The target was a DUF2577 domain-containing protein from Bacillota.

Target sequence, whose residues carry no prefix: MLSSNQLLQTVKMAAIEAVEATKPCAVVYGKVKTKSPLTINVDQKLNLTSTFLVVTDSAKDNINAGDTVAMIRIQGGQQYLVLDKVVPL

Starting antibody Fv, with heavy (H:) and light (L:) chains each numbered sequentially: VH: QVQLVQSGAEVKKPGASVKVSCKASGYTFTKHIINWVRQAPGQGLEWMGWIDPENGDTNYAQKVQGRVTMTADTSTSTAYMDLRSLRSDDTAVYYCARQHIADSDDDEESEDVWGQGTTVTVSS VL: DIVMTQTPLSLSVTPGQPASISCKSSQSLKDSLGVILLYWYLQKPGQPPQLLIYEASKRASGVPDRFSGSGSGTDFTLKISRVEAEDVGIYYCMQHFQNPLTFGQGTKVEIK

This is the structural model for those sequences.
């Protein structure tokens, strides 16, 4: 039987997980797997393909396979705006 | 030499399952997505899905969603396609194909590569 | 799903004569990088498909230059300048812009 505090923590975790499942707008980093066809790997478990990706005009000539890119995930996770190549600190 | 070699022909009854293997050699297995495409007798090509051996990500065609599982074993460089609840209209030649990419100046990485095909016959 | 429509579905050609195959997509195949994700395959009798053209107009490795592809909107064309006996088979267009990947119905090319 859960205590009142254990029940509260369970409800809070369920609420957090429910929000995260909606894929809120966020900064996301990816690795360019290929350019033709354009494929970007996110978190080493998800491949984003052409219909999910919008590339800024400045970035489209600057990104290559193997690069790390910064992206904005649009609310709902159906589209990602690719901003540019980034270099880790 | 880049090569995809598939398992042999299978005869199955409706309701059974089949698992087709696709052994890769001559390239870095994790660098390329593997597509599965089937062709019913006298019919055109039908895409079934793909798997990325690097991270295990998959995408399945709606027609087979829920009945298909695609996996990859990086230790043996082998992709698998498991199709369950077989029906007579699943009778086809099943191909694995390495996804073509245009990014590399390495000939082996840009080569178009298909397996030889695996005939699966579903009959009662 | 993107529908790929080929015409003609069958083509009988005298050796040495040109052939032309049309493929229409139900929407643009151009991605945000400007790459046109249209492919042409040939399936010779008893063989798996083989890639002829990628990115609408680029020949794959080892493909003779009598094969050429064109198009940029939703209308694409494969041309064979001089058909040879080894060109017999079924030609498919395919799009890789959107999952599910989809093929045209195929165009059977024969020698008459």
């Amino acid at each position: 039987m859960l205590s009142s505090n254990q029940l509260l923590q369970t409800v809070k975790m369920a609420a957090i997980e429910a929000v995260e499942a909606t894929k809120p707008c966020a900064v996301v980093y990816g690795k360019v797997k290929t350019k033709s066809p354009l494929t970007i790997n996110v978190d080493q478990k998800l491949n984003l393909t052409s219909t999910f990706l919008v590339v800024t005009d400045s970035a489209k000539d600057n990104i290559n396979a193997g690069d790390t890119v910064a992206m904005i995930r649009i609310q709902g996770g159906q589209q990602y705006l690719v901003l540019d190549k980034v270099v880790p600190l | 030499q880049v090569q995809l070699v598939q398992s042999g022909a299978e005869v199955k009854k409706p309701g059974a399952s089949v698992k087709v293997s696709c052994k890769a050699s001559g390239y870095t297995f994790t660098k390329h997505i593997i597509n599965w495409v089937r062709q019913a007798p006298g019919q055109g090509l039908e895409w079934m899905g793909w798997i990325d051996p690097e991270n295990g990500d998959t995408n399945y065609a709606q027609k087979v969603q829920g009945r298909v599982t695609m996996t990859a074993d990086t230790s043996t460089s082998t992709a698998y396609m498991d199709l369950r609840s077989l029906r007579s209209d699943d009778t086809a030649v099943y191909y694995c194909a390495r996804q073509h990419i245009a990014d590399s100046d390495d000939d082996e990485e840009s080569e178009d590569v298909w397996g030889q095909g695996t005939t699966v016959t579903v009959s009662s | 799903d993107i529908v790929m429509t080929q015409t003609p579905l069958s083509l009988s050609v005298t050796p040495g004569q040109p052939a032309s195959i049309s493929c229409k997509s139900s929407q643009s195949l151009k991605d945000s990088l400007g790459v046109i994700l249209l492919y042409w395959y040939l399936q010779k009798p008893g063989q798996p498909p083989q890639l002829l053209i990628y990115e609408a107009s680029k020949r794959a490795s080892g493909v003779p230059d009598r094969f050429s592809g064109s198009g940029s909107g939703t209308d694409f064309t494969l041309k064979i300048s001089r058909v040879e006996a080894e060109d017999v088979g079924i030609y498919y267009c395919m799009q890789h812009f959107q999952n599910p990947l989809t093929f045209g119905q195929g165009t059977k090319v024969e020698i008459k």

Binding was never measured; every structure and effect described here came from a predictive model.

The first mutant, with H:N55Y, H:A102N and L:L33V, was predicted to be a far poorer binder than the starting design, which remained the parent. In that design, H:N55 in CDR-H2 lay against Q44 and K45 and hydrogen-bonded to N47, H:A102 in CDR-H3 paired backbones with S36, and L:L33 in CDR-L1 nestled among K35, L38, V55 and K60. The mutant could not be placed reliably on the target. Shortening a well-surrounded leucine may have been costly, but the replacements could not be judged separately.

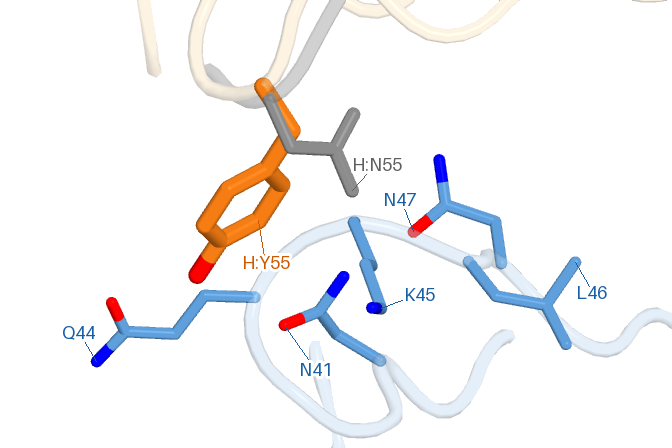
H:N55Y laid onto the starting pose near Q44, K45 and N47, with the old side chain gray, the new one orange and target residues blue. Each close-up shows one of several predicted models, with close polar atoms joined by dashes; the text follows the consensus of the predictions, so the two can differ.

After H:I33F and H:D57N, the modelled interface was plausibly more stable. In CDR-H1, isoleucine had only grazed K33 and N47, whereas the broader phenylalanine rested against both and T39, all strand residues. In CDR-H2, H:N57 kept the aspartate's hydrogen bond to the N47 backbone and also engaged its side chain, as suits an amide that can both donate and accept. This mutant became the parent.

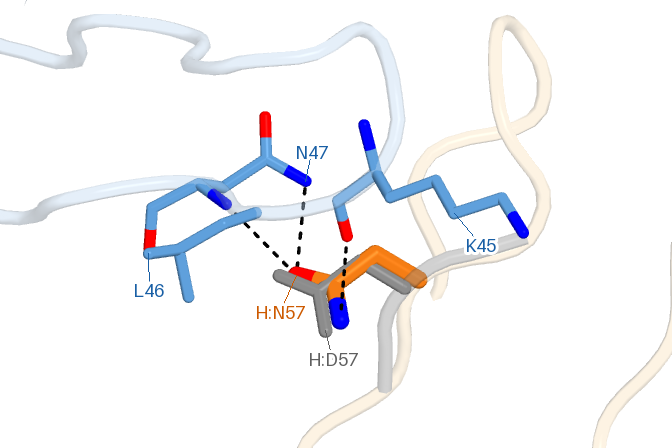
H:D57N beside K45, L46 and N47.

Relative to the parent, H:H100F, L:V35N and L:L37N made the predicted interaction neither stronger nor weaker. Position H:100 in CDR-H3 only skimmed S36 and P37 with either ring. In CDR-L1, L:N35 gained a hydrogen bond to the K35 backbone, while L:N37 gave up the leucine's close fit against P37. Gains and losses may have cancelled, and the parent was kept.

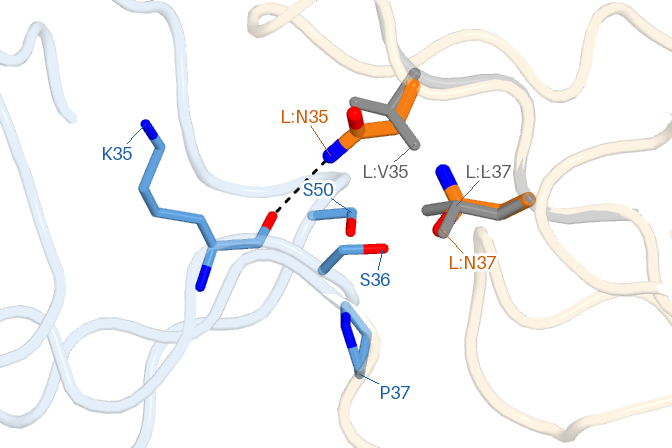
L:L37N and L:V35N near K35, S36, P37 and S50.

With H:F33L, H:W50F and L:V35G, the complex was expected to form far less readily. Each side chain became smaller. H:F33 had covered K33, T39 and N47, while H:W50 in CDR-H2 had brushed N47 and T49, and L:V35 had brushed S36. No dependable binding geometry emerged, so any blame on the lost bulk was conjecture.

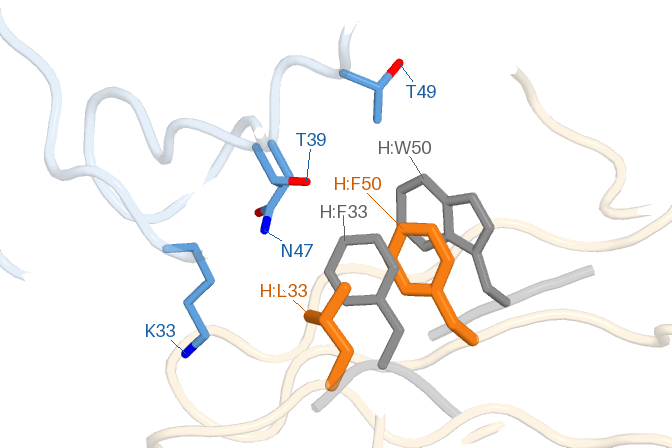
H:F33L and H:W50F with K33, T39, N47 and T49.

The combination of H:I101T, L:V35N and L:N99L was a predicted gain for binding. The clearest local change was in CDR-L3, where L:L99 settled against T49, which asparagine had scarcely reached; a threonine's methyl group offers leucine a nonpolar partner. H:T101 kept the isoleucine's contact with T34, and L:N35 remained peripheral.

Elsewhere, H:W50 met T49, H:E54 added a salt bridge to K31 and H:N59 hydrogen-bonded to N47, while H:T30 lost its bond to K33 and H:D52 let go of N47. All three replacements passed into the new parent.

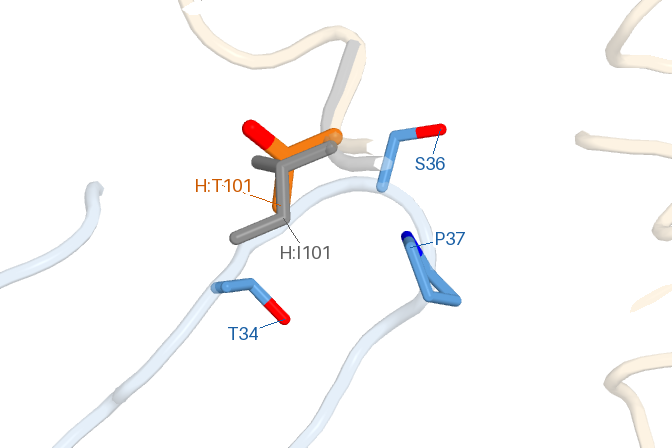
H:I101T beside T34, S36 and P37.

The mutant carrying H:E54D, L:D31Q and L:E55G was predicted to bind more poorly than the parent. The shorter H:D54 kept the salt bridge to K33 but no longer reached K31, and glycine erased the hydrogen bond from L:E55 in CDR-L2 to S36. L:Q31 made new hydrogen bonds to S50 and the L38 backbone, where aspartate had hardly made contact, but these apparently did not compensate.

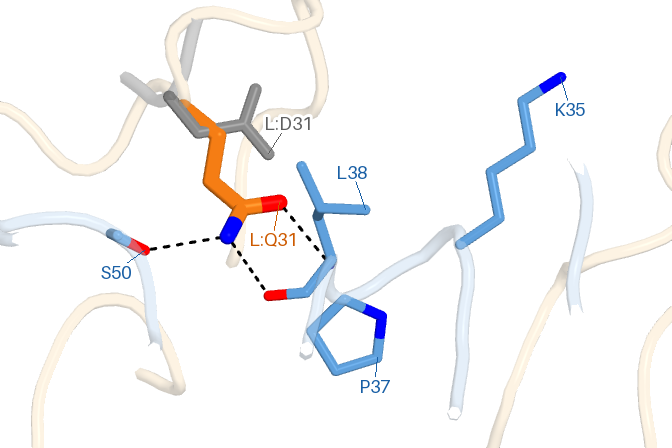
L:D31Q among K35, P37, L38 and S50.

The modelled interface after H:N57D, L:N35F and L:L99D was plausibly much less stable. H:D57 traded a hydrogen bond to the Q44 backbone for bonds to N47, and H:N59 lost its own bond there. L:F35 leaned on K35 and S36, but L:D99 lost hold of T49, as did H:W50. A carboxylate was probably a poor substitute for leucine at this patch.

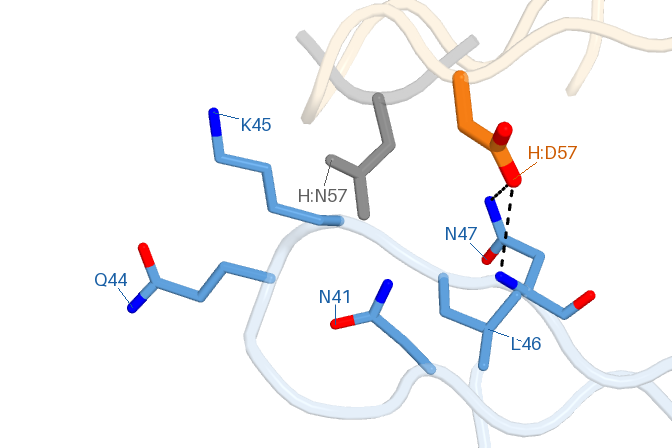
H:N57D near Q44, K45 and N47.

Relative to the parent, H:F33L with L:L99F weakened the predicted interaction. L:F99 still met T49, but H:L33 only glanced off K33 and N47, much as the original isoleucine had. The pattern suggested that H:33 needed the reach and flat face of a ring, although the larger residue at L:99 may also have contributed.

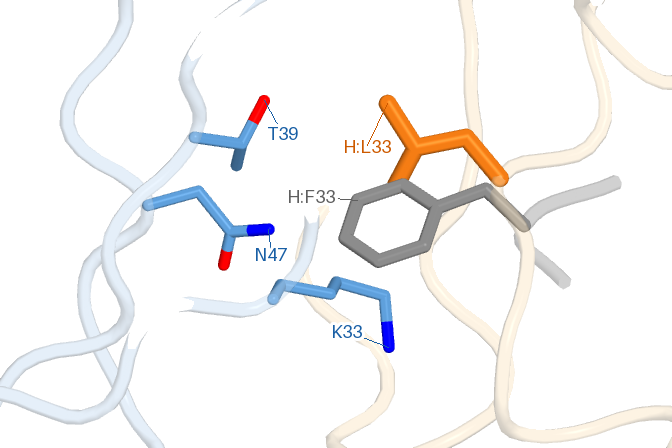
H:F33L facing K33, T39 and N47.

Given H:F33E, H:N59S and L:H96L, the complex was expected to form much less readily. Glutamate formed no salt bridge with the nearby K33 and lost the ring's close contacts. The shorter H:S59 no longer bonded to N47, and L:L96 in CDR-L3 made only slight contact with P37, against which histidine had rested. A complementary charge nearby was evidently no guarantee of an ion pair.

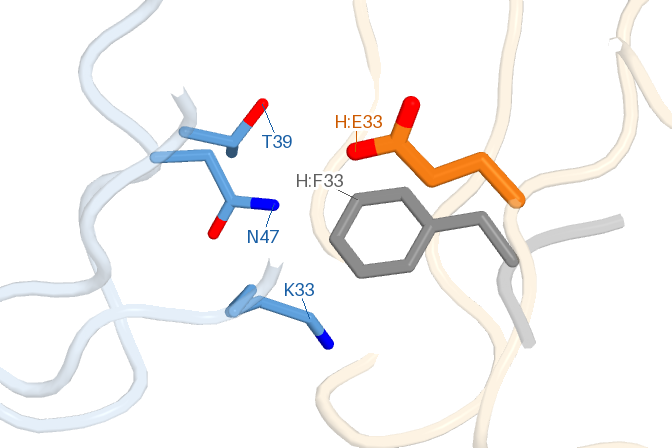
H:F33E facing K33, T39 and N47.

Together, H:D103V, L:Y39R and L:F97Y were a large predicted loss for binding. H:D103 in CDR-H3 had lain along T34 and K35 and hydrogen-bonded to the backbone of K35 and S36. Valine, which has no polar side-chain atoms, met A65 instead. L:Y97 in CDR-L3 lost the phenylalanine's snug fit against S50 and T51, and L:R39 stayed marginal, as tyrosine had been. A new salt bridge from H:D105 to K35 did not rescue the mutant.

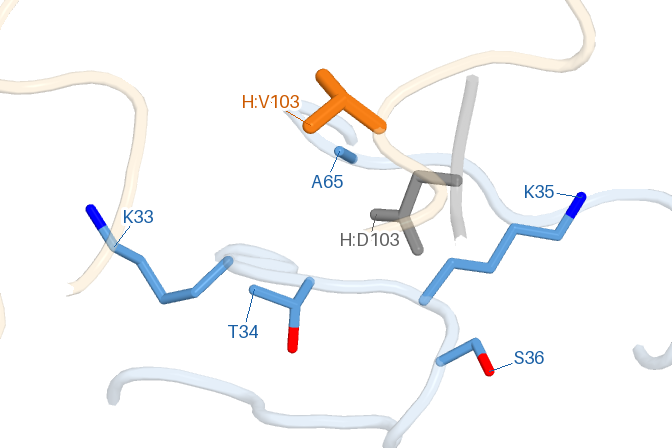
H:D103V with T34, K35, S36 and A65.

The pair H:F33L and L:F97S gave what was likely a far poorer binder in the model. Leucine again fell short of K33 and N47. L:S97 made a backbone hydrogen bond to S50 but lost the ring's contact with helical S50 and T51, along with the backbone pairing to T51. The drop exceeded that of H:F33L with L:L99F, suggesting that the ring at L:97 mattered in its own right.

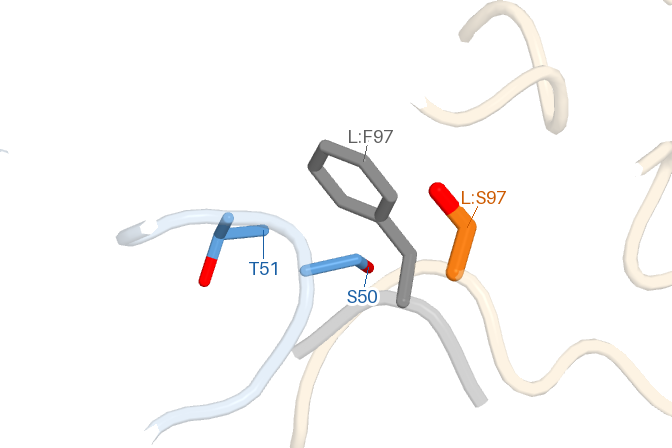
L:F97S beside S50 and T51.

After H:N57D and L:L99D alone, the modelled interface was plausibly less stable. H:D57 again turned from Q44 to N47, L:D99 again lost T49, and the salt bridge from H:E54 to K31 disappeared. The loss was milder than when L:N35F accompanied the same pair, so that phenylalanine had probably done harm, for reasons its added contacts did not reveal.

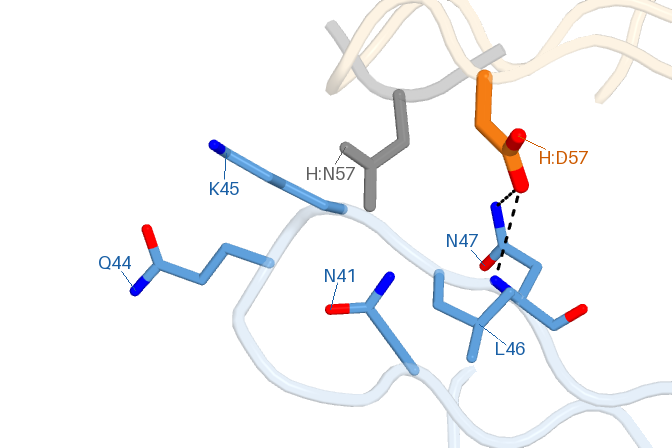
H:N57D with Q44, K45 and N47.

Relative to the parent, H:F33G, L:S32N and L:L37N made the predicted interaction far weaker. Glycine removed the ring that covered K33 and N47, and L:L37N removed the leucine beside P37. The small L:S32 in CDR-L1 had fitted against V54 and V55 and hydrogen-bonded to the V55 backbone, where asparagine may have been too large. The model found no trustworthy arrangement in which to check this.

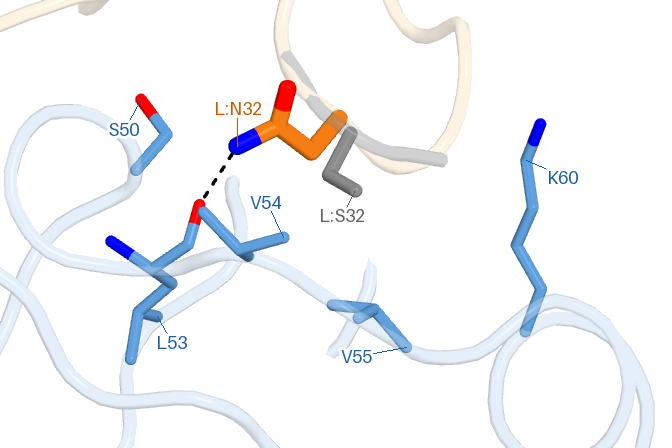
L:S32N near L53, V54, V55 and K60.

With H:N57D and L:Y39W, the complex was expected to form less readily. Tryptophan made fuller contact with P37 than tyrosine had, but H:D57 again favored N47 over Q44, and the links from H:N59 to N47 and H:E54 to K31 were lost. Every return to aspartate had accompanied a loss, which suggested a preference for the neutral amide, though the replacement was never tested alone.

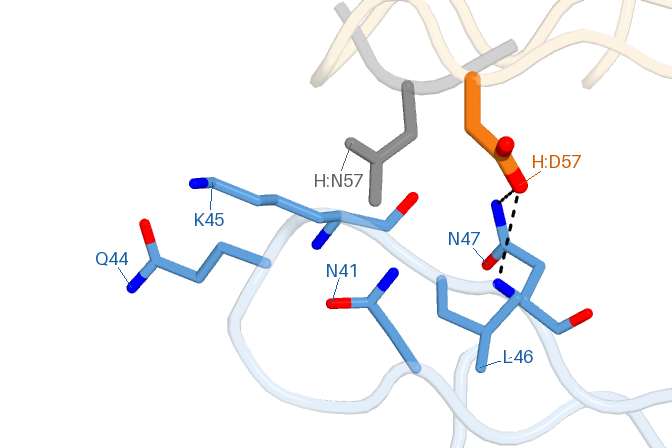
H:N57D alongside Q44, K45 and N47.

The set H:F33I, H:D103Q and L:F97L was a predicted loss for binding. Isoleucine again sat only loosely against K33, T39 and N47, and L:L97 kept T51 but not S50. H:Q103, like valine before it, left the K35 and S36 backbone for A65. Polarity alone thus seemed insufficient at H:103, where the short carboxylate may have been better placed to accept backbone hydrogen bonds.

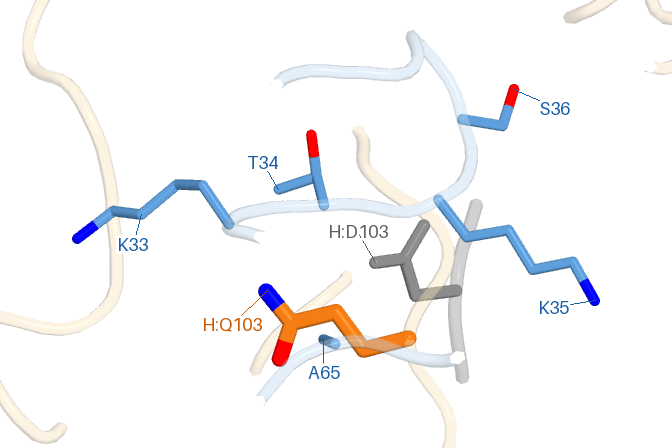
H:D103Q with T34, K35, S36 and A65.

The mutant with H:A102R, L:Y39V and L:F97R was predicted to be a poorer binder than the parent. H:R102 extended the alanine's backbone pairing from S36 to K35, while L:V39 lost even the faint contact with P37. L:R97 still lay against T51 but held S50 only through a backbone hydrogen bond, and CDR-H2 lost contacts with K31, K45 and N47. Added positive charge may also have suited this lysine-rich surface badly.

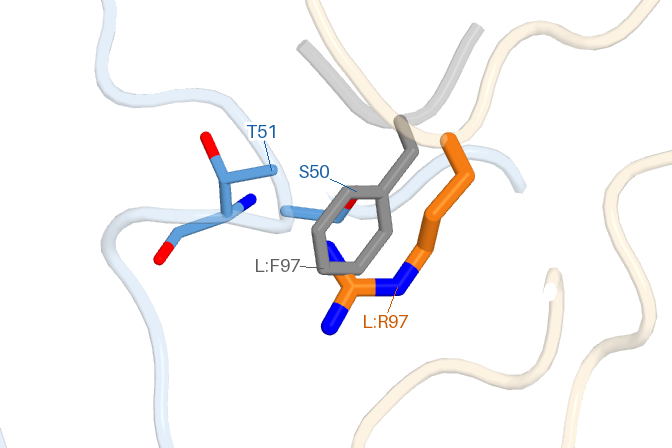
L:F97R beside S50 and T51.

After H:N55F, H:H100F and L:L37N, the modelled interface was plausibly more stable. H:F55 spread across K33, N41 and Q44, which asparagine had only skirted in the parent. L:N37 exchanged contact with P37 for a hydrogen bond to S50, and H:F100 stayed peripheral. H:T101 also gained a hydrogen bond to the S36 backbone.

Since H:H100F and L:L37N had appeared in a neutral mutant, H:N55F was the likeliest contributor, although the background differed. The first mutant had carried the similar H:N55Y, but with other replacements that obscured its effect. All three new replacements were kept.

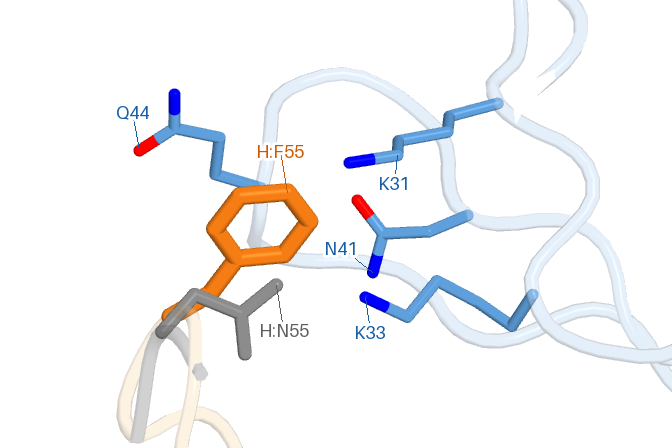
H:N55F among K31, K33, N41 and Q44.

This last mutant was the best overall, with a confidently modelled interface and far better predicted binding than the start. It carried H:I33F, H:N55F, H:D57N, H:H100F, H:I101T, L:V35N, L:L37N and L:N99L.

Final sequence: VH: QVQLVQSGAEVKKPGASVKVSCKASGYTFTKHFINWVRQAPGQGLEWMGWIDPEFGNTNYAQKVQGRVTMTADTSTSTAYMDLRSLRSDDTAVYYCARQFTADSDDDEESEDVWGQGTTVTVSS VL: DIVMTQTPLSLSVTPGQPASISCKSSQSLKDSLGNINLYWYLQKPGQPPQLLIYEASKRASGVPDRFSGSGSGTDFTLKISRVEAEDVGIYYCMQHFQLPLTFGQGTKVEIK

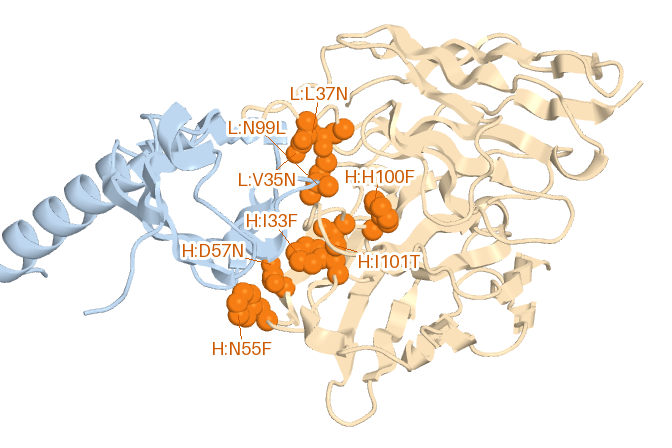
The whole final complex, with the target pale blue, the binder pale orange and side chains that differ from the start as orange spheres.

Around K33, the predictions favored phenylalanines at H:33 and H:55 to cover the strand surface, flanked by H:D52 and H:E54 for salt bridges to K33 and, from the longer glutamate, K31. Around Q44, K45 and N47, they favored neutral amides at H:57 and H:59. The stretch from T34 to P37 was best served by hydrogen bonds from H:T101, the H:A102 backbone, H:D103 and L:E55, with L:H96 against the proline. The light chain supplied a small serine at L:32 beside V55, leucines at L:33 and L:99 against the L38 and T49 patches, and phenylalanine at L:97 over S50 and T51.

The predictions disfavored mutants that removed the ring at H:33, replaced H:D103 or L:F97, put aspartate at H:57 or L:99, or placed phenylalanine at L:35. Because replacements always came in groups, these preferences remained inferences, and new contacts at the rim did not appear to repay the loss of established ones.